Engineer: An aspartate stands out at this site, in a target loop between another aspartate and an arginine. The target is a zinc ribbon domain-containing protein from Methanosphaera sp., and the binder is a nanobody, numbered sequentially.

Target: MNICQSCSIPLYDKYKGTNKDASLSNEYCKYCYENGEFKEDRTLEEEIEHLIPMYIDDRDISEEEARVELRKILSPLKRWSKN

Starting binder: QVQLVESGGGPVEAGGSLRLSCAASGRTSDDIYMAWFRQAPGKEREFLSVLFGDEPALSIADSVKGRFTMSRDPAKITVYLQMNGLKPEDTAVYYCAARRTRIYSGIYEASEYGDWGQGTQVTVSS

The predicted pose of the binder on its target:
């Protein structure tokens, strides 16, 4: 399964974002990426903080534990790993 | 948040079939993970299958591959588990679970699911 290289969701065709030429992105989802641009100009740390509320809603863990886990999940992704 | 109600369990003879249903209500969503787990007496919950949104199942556990199939009715936010070729070792309480986080990592782990049904008993006689 291919995943969004920004937010890690499954990258089925209906969830793919769009490139500048309107073609489907094979790397980023529609929630992150449209018309060749990221919809939100965030740092990795800002993206982690944004995801924490929903992430802990499904888990019985602290916010600090969630930050550690989210960093491990997101930091290898193409958007955030930059080289 | 999401209320889940399983149905369709009961006694069945070995080799038989059952179809379990899980109706979701409350604060339902389109793009969530829904999964089936089971728990046999004295054992930990076992992952069976998971899907995302209205897409085909992402995975099926090796122990039931070829016999169990997960599907979804998007119109009713209902997931199904079709169970064929049932064996006595399939005897368990079957649970439906939902996970609002869209992140792919962790989808096989019961601890990653925040909403659970009460379970439905399946008893397979030899």

Analyst: All structures and effects here are predicted, and none rests on measurement. Each step is compared with the parent, the best design so far.

Engineer: With R99S in CDR3, is the complex more or less stable?

Analyst: Much less stable, by prediction. Binder Arg99 packs against that aspartate, the target's Asp58, and with serine no reliable pose emerges. The acidic loop probably suits a long, positive side chain.

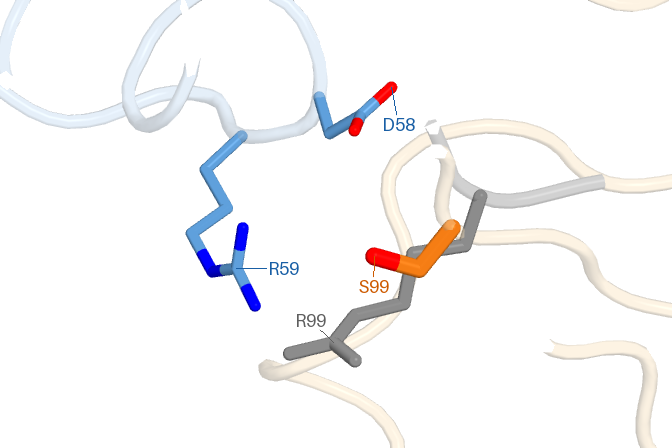
R99S near target Asp58 and Arg59, with the old side chain gray, the new one orange and target residues blue. The close-ups each come from a single predicted structure, whose polar contacts are dashed; the description keeps to bonds found in a majority of the models.

Engineer: Does R102I+Y104F, also in CDR3, improve or worsen binding?

Analyst: It worsens predicted binding greatly. Arg102 rests on target Ile9 and Tyr31, while Tyr104 covers target Met1 and Ile3 and hydrogen-bonds to Ser8, backbone to backbone. Both edits remove polar groups, but the variant has no dependable pose and neither can be singled out.

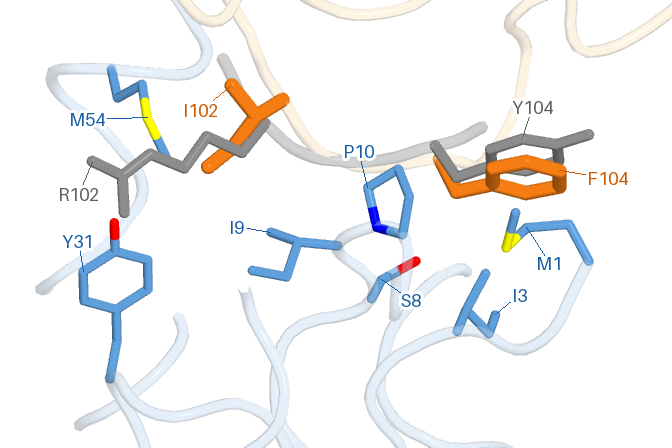
R102I+Y104F with target Met1, Ile3, Ser8, Ile9 and Tyr31.

Engineer: Is the binder improved by G114F?

Analyst: It appears not; computed binding worsens. Gly114 in CDR3 only grazes target Asp57 and Asp58. Phenylalanine packs on Asp58 and Arg59, but binder Arg99 leaves Asp58 and nears the like-charged Arg59. The ring seems to displace its neighbours.

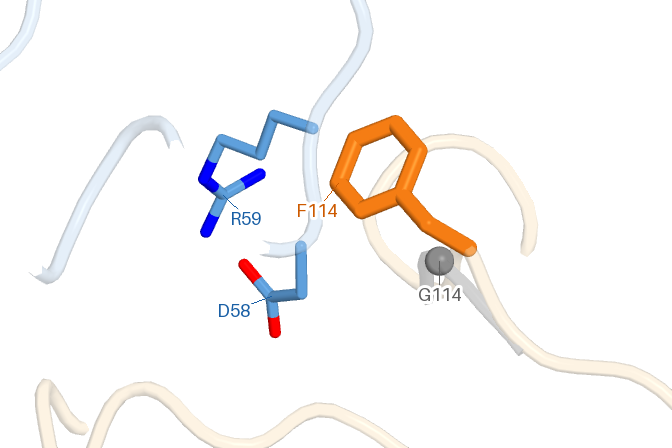
G114F by target Asp58 and Arg59, with the old binder laid onto the new pose.

Engineer: Following S111D, how does the binder compare with the parent?

Analyst: It is predicted to bind better and becomes the parent. Ser111 in CDR3 hardly reaches the target, whereas aspartate forms a salt bridge and a backbone hydrogen bond with target Arg59. Binder Gly114 also gains a backbone hydrogen bond to Asp58. Charge pairing plausibly outweighs binder Ser105 slipping off target Ile73.

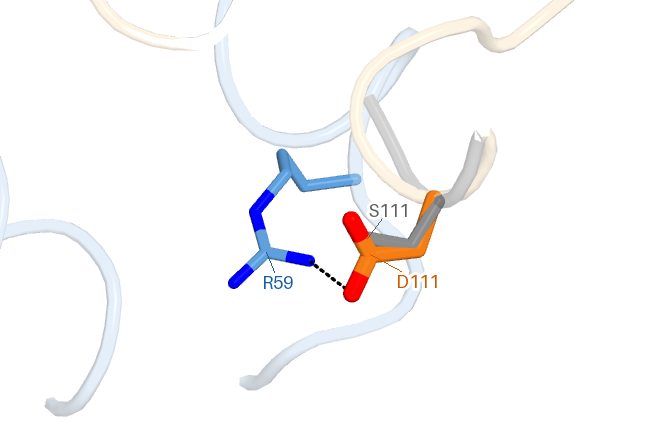
S111D beside target Arg59.

Engineer: After F52W+R100K+T101L, does binding go down?

Analyst: Yes, steeply in the model. In CDR2, Trp52 keeps phenylalanine's contacts with target Pro10, Tyr12 and Tyr15. In CDR3, Lys100 salt-bridges to target Asp57 and Asp58 but lacks arginine's packing on Met54. Leu101 cannot make threonine's side-chain hydrogen bonds to Asp58 and the Met54 backbone. That may matter, though no edit is isolated.

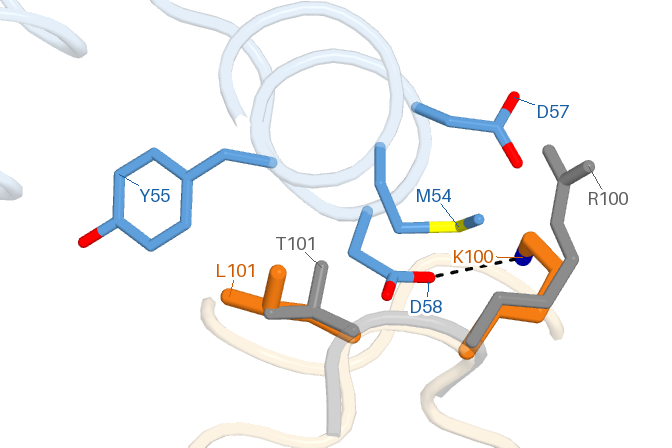
R100K+T101L with target Met54, Tyr55, Asp57 and Asp58.

Engineer: Would G53I+R100V make the complex more or less stable?

Analyst: Far less stable, the prediction says, with no convincing pose. Gly53 in CDR2 just brushes target Tyr15, and isoleucine may not fit there. Valine at 100 cannot reproduce arginine's salt bridge to target Asp57. Either could be responsible.

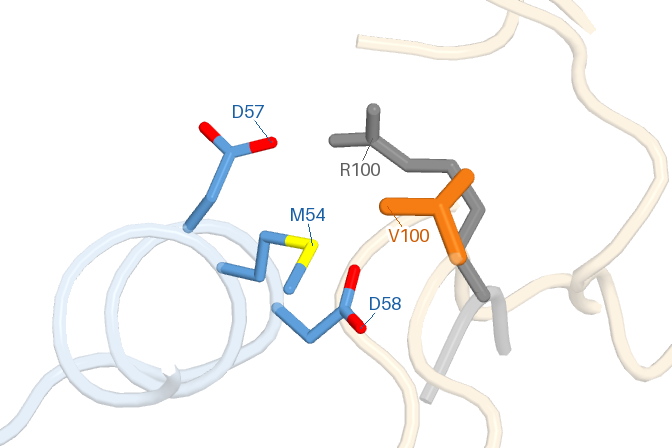
R100V with target Met54, Asp57 and Asp58.

Engineer: Can you tell me whether Y33F helps or hurts?

Analyst: It hurts predicted binding. Both rings at this CDR1 position pack on target Pro10. Elsewhere, binder Ile103 loses target Ser8 while Arg99 gains a salt bridge to Asp58. These mixed changes don't explain the decline.

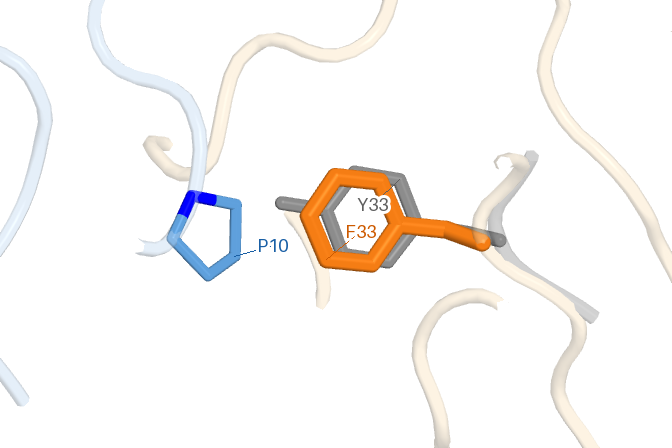
Y33F next to target Pro10.

Engineer: Does Y33L+F52L improve the binder?

Analyst: Apparently not; modelled binding is far worse. The parent's Tyr33 and Phe52 share target Pro10, with Phe52 also reaching Tyr12 and Tyr15. Leucines may fit that surface poorly, but there is no trustworthy pose to show it.

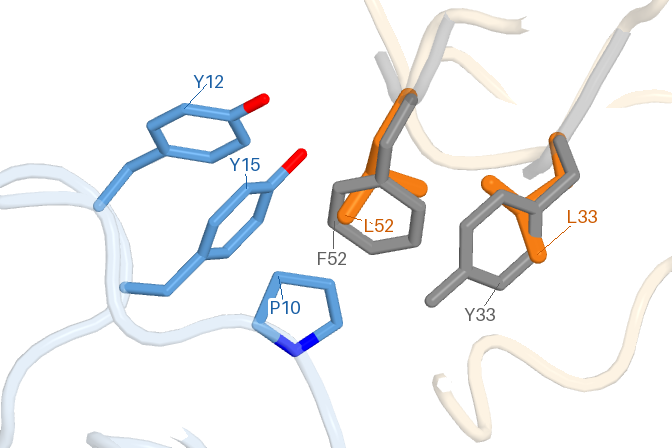
Y33L+F52L with target Pro10, Tyr12 and Tyr15.

Engineer: How does T101N+E112Q compare with the parent?

Analyst: It binds better in the prediction, and both CDR3 edits carry forward. Asn101 packs on target Met54 and Tyr55 and keeps hydrogen bonding to Asp58, though no longer to the Met54 backbone. Gln112 still rests on target Arg59, giving up glutamate's salt bridge but also its repulsion from target Glu69. Binder Ser105 regains Ile73. Either edit could supply the gain.

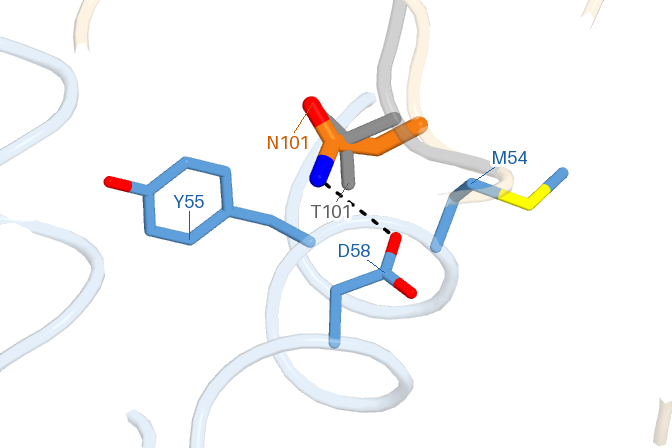
T101N with target Met54, Tyr55 and Asp58.

Engineer: Does binding drop with N101I?

Analyst: Yes, it is expected to drop. Isoleucine keeps target Tyr55 and the backbone hydrogen bond to Asp58, but loses the side-chain bond and the Met54 packing. Binder Arg99 and Gly114 also let go of Asp58. A polar side chain seems better suited beside this carboxylate.

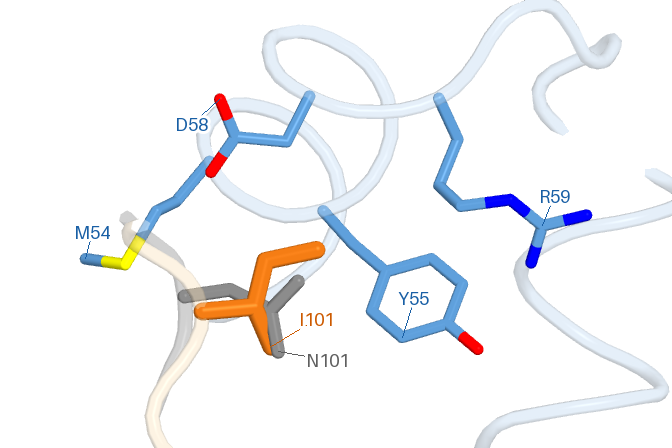
N101I among target Met54, Tyr55, Asp58 and Arg59.

Engineer: If G53I+Y113R goes in, is the complex more or less stable?

Analyst: Much less stable as modelled, without a credible pose. Tyr113 in CDR3 only skims target Asp58, and Gly53 only skims Tyr15, so the edits may disturb the binder's own loops. Both variants containing Ile53 fare badly, but it never appears alone.

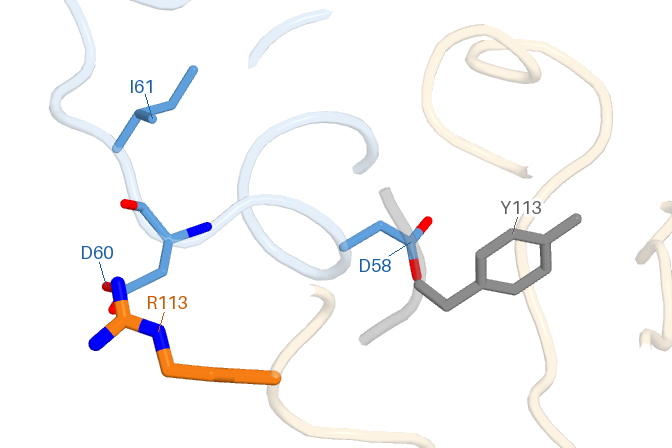
Y113R near target Asp58, Asp60 and Ile61, with the variant laid onto the earlier design's pose.

Engineer: Does D30S+N101T+G114S improve or worsen binding?

Analyst: It worsens it sharply, by prediction. Position 30 in CDR1 has no lasting target contact either way. Thr101 loses asparagine's packing on target Met54 and Tyr55 and its side-chain bond to Asp58. Ser114 bonds to Asp58 through its side chain in place of glycine's backbone. The loop seems to sit differently, but the causes are entangled.

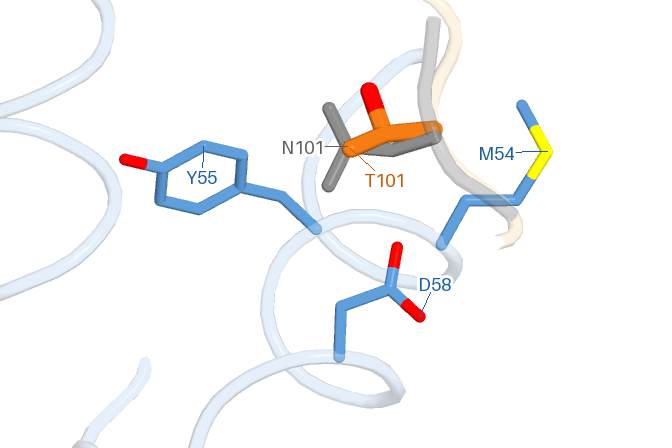
N101T with target Met54, Tyr55 and Asp58.

Engineer: Is R102W an improvement?

Analyst: It appears not; predicted binding is about level, so Arg102 stays. Tryptophan keeps target Ile9, trades Tyr31 for Cys7, Leu51 and Met54, and hydrogen-bonds to the Cys7 backbone. Meanwhile binder Asn101 loses its side-chain bond to Asp58, and Asp111 its salt bridge to Arg59. Gains and losses seem to cancel.

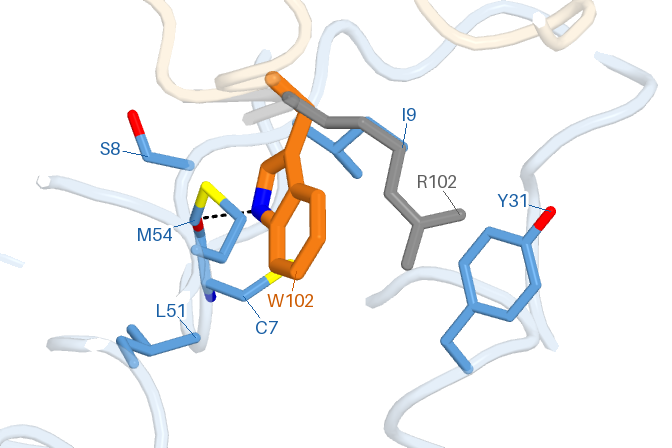
R102W with target Cys7, Ile9, Tyr31, Leu51 and Met54.

Engineer: With G114S alone, how does the binder compare?

Analyst: It is computed to bind worse than the parent. Serine touches target Asp58 without glycine's backbone hydrogen bond, and binder Arg99 and Asn101 lose contacts with that aspartate. Together with the phenylalanine result, this suggests little room for a side chain.

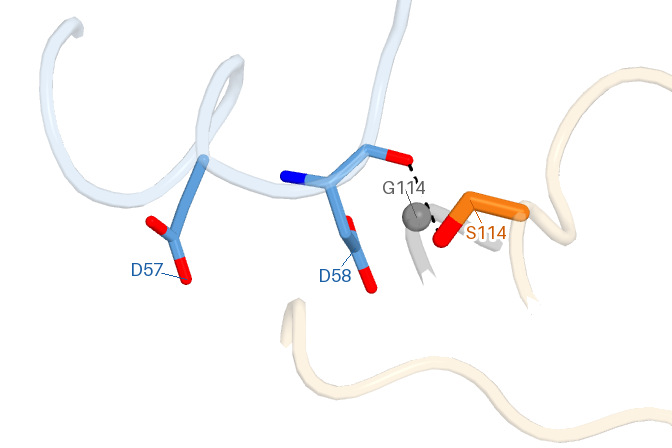
G114S beside target Asp57 and Asp58.

Engineer: After Y33V+F52I+D54H, does binding go down?

Analyst: No, predicted binding goes up, making this the parent. Val33 leaves target Pro10, Ile52 keeps Pro10 and Tyr12 but not Tyr15, and His54 in CDR2 drops aspartate's salt bridge to target Lys14. Binder Asp31 takes up that bridge, Arg100 gains a backbone hydrogen bond to Asp57, and framework Gln1 reaches Asp58 as Arg99 leaves it. The edited residues themselves only lose contacts, so the benefit may come from the binder resettling.

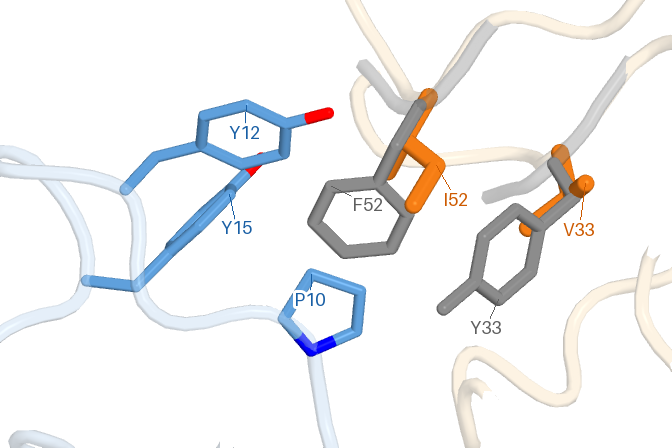
Y33V+F52I with target Pro10, Tyr12 and Tyr15.

Engineer: Would L58R in CDR2 leave the complex more or less stable?

Analyst: Far less stable, according to the model. Binder Leu58 now lies against target Met1, and with arginine no pose is well supported. A charged group probably suits that nonpolar contact poorly.

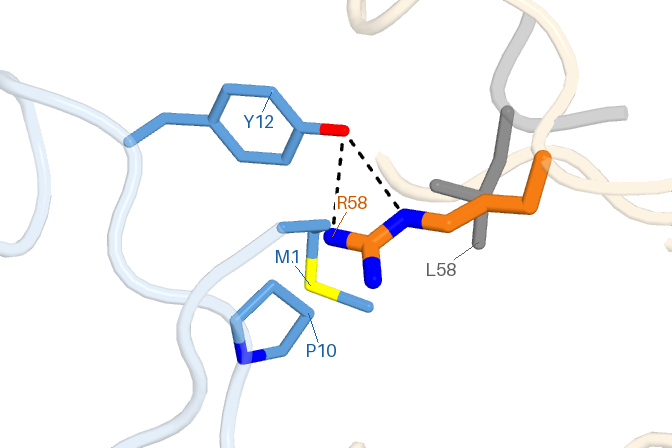
L58R with target Met1, Pro10 and Tyr12.

Engineer: Which design is best overall?

Analyst: The one carrying Y33V+F52I+D54H+T101N+S111D+E112Q. It is predicted to bind far better than the start, with a confidently modelled interface.

Final binder: QVQLVESGGGPVEAGGSLRLSCAASGRTSDDIVMAWFRQAPGKEREFLSVLIGHEPALSIADSVKGRFTMSRDPAKITVYLQMNGLKPEDTAVYYCAARRNRIYSGIYEADQYGDWGQGTQVTVSS

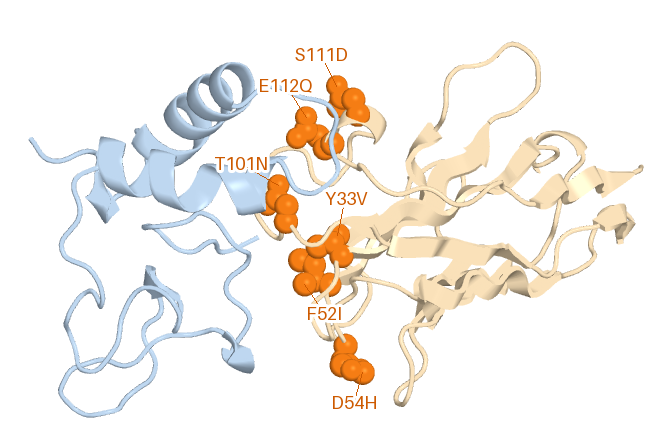
The final complex, with the target pale blue, the binder pale orange and side chains that differ from the start as orange spheres.

Engineer: So what does this target want from a binder?

Analyst: The predictions favor charged and polar CDR3 partners for the target's Asp57, Asp58 and Arg59. Binder Arg100 salt-bridges to both aspartates, while Asp111 and Gln112 hydrogen-bond to Arg59. Asn101 packs on target Met54 and Tyr55 and ends up bonded to the Tyr55 backbone. Arg99 and Gly114 look worth keeping, even without steady final contacts.

Beside that loop they favor nonpolar packing: binder Ile103 on target Met54, Tyr55 and Ile73, Tyr104 on Met1, Ile3 and Pro10, Ile52 on Pro10 and Tyr12, and Leu58 on Met1. Position 102 accepts arginine or tryptophan against target Ile9, and binder Asp31 pairs with target Lys14 and Tyr15.

They disfavor serine at binder position 99, isoleucine at 101, arginine at 58, and serine or phenylalanine at 114. Isoleucine at 53 and substitutions at 100 are also suspect, though seen only alongside other edits.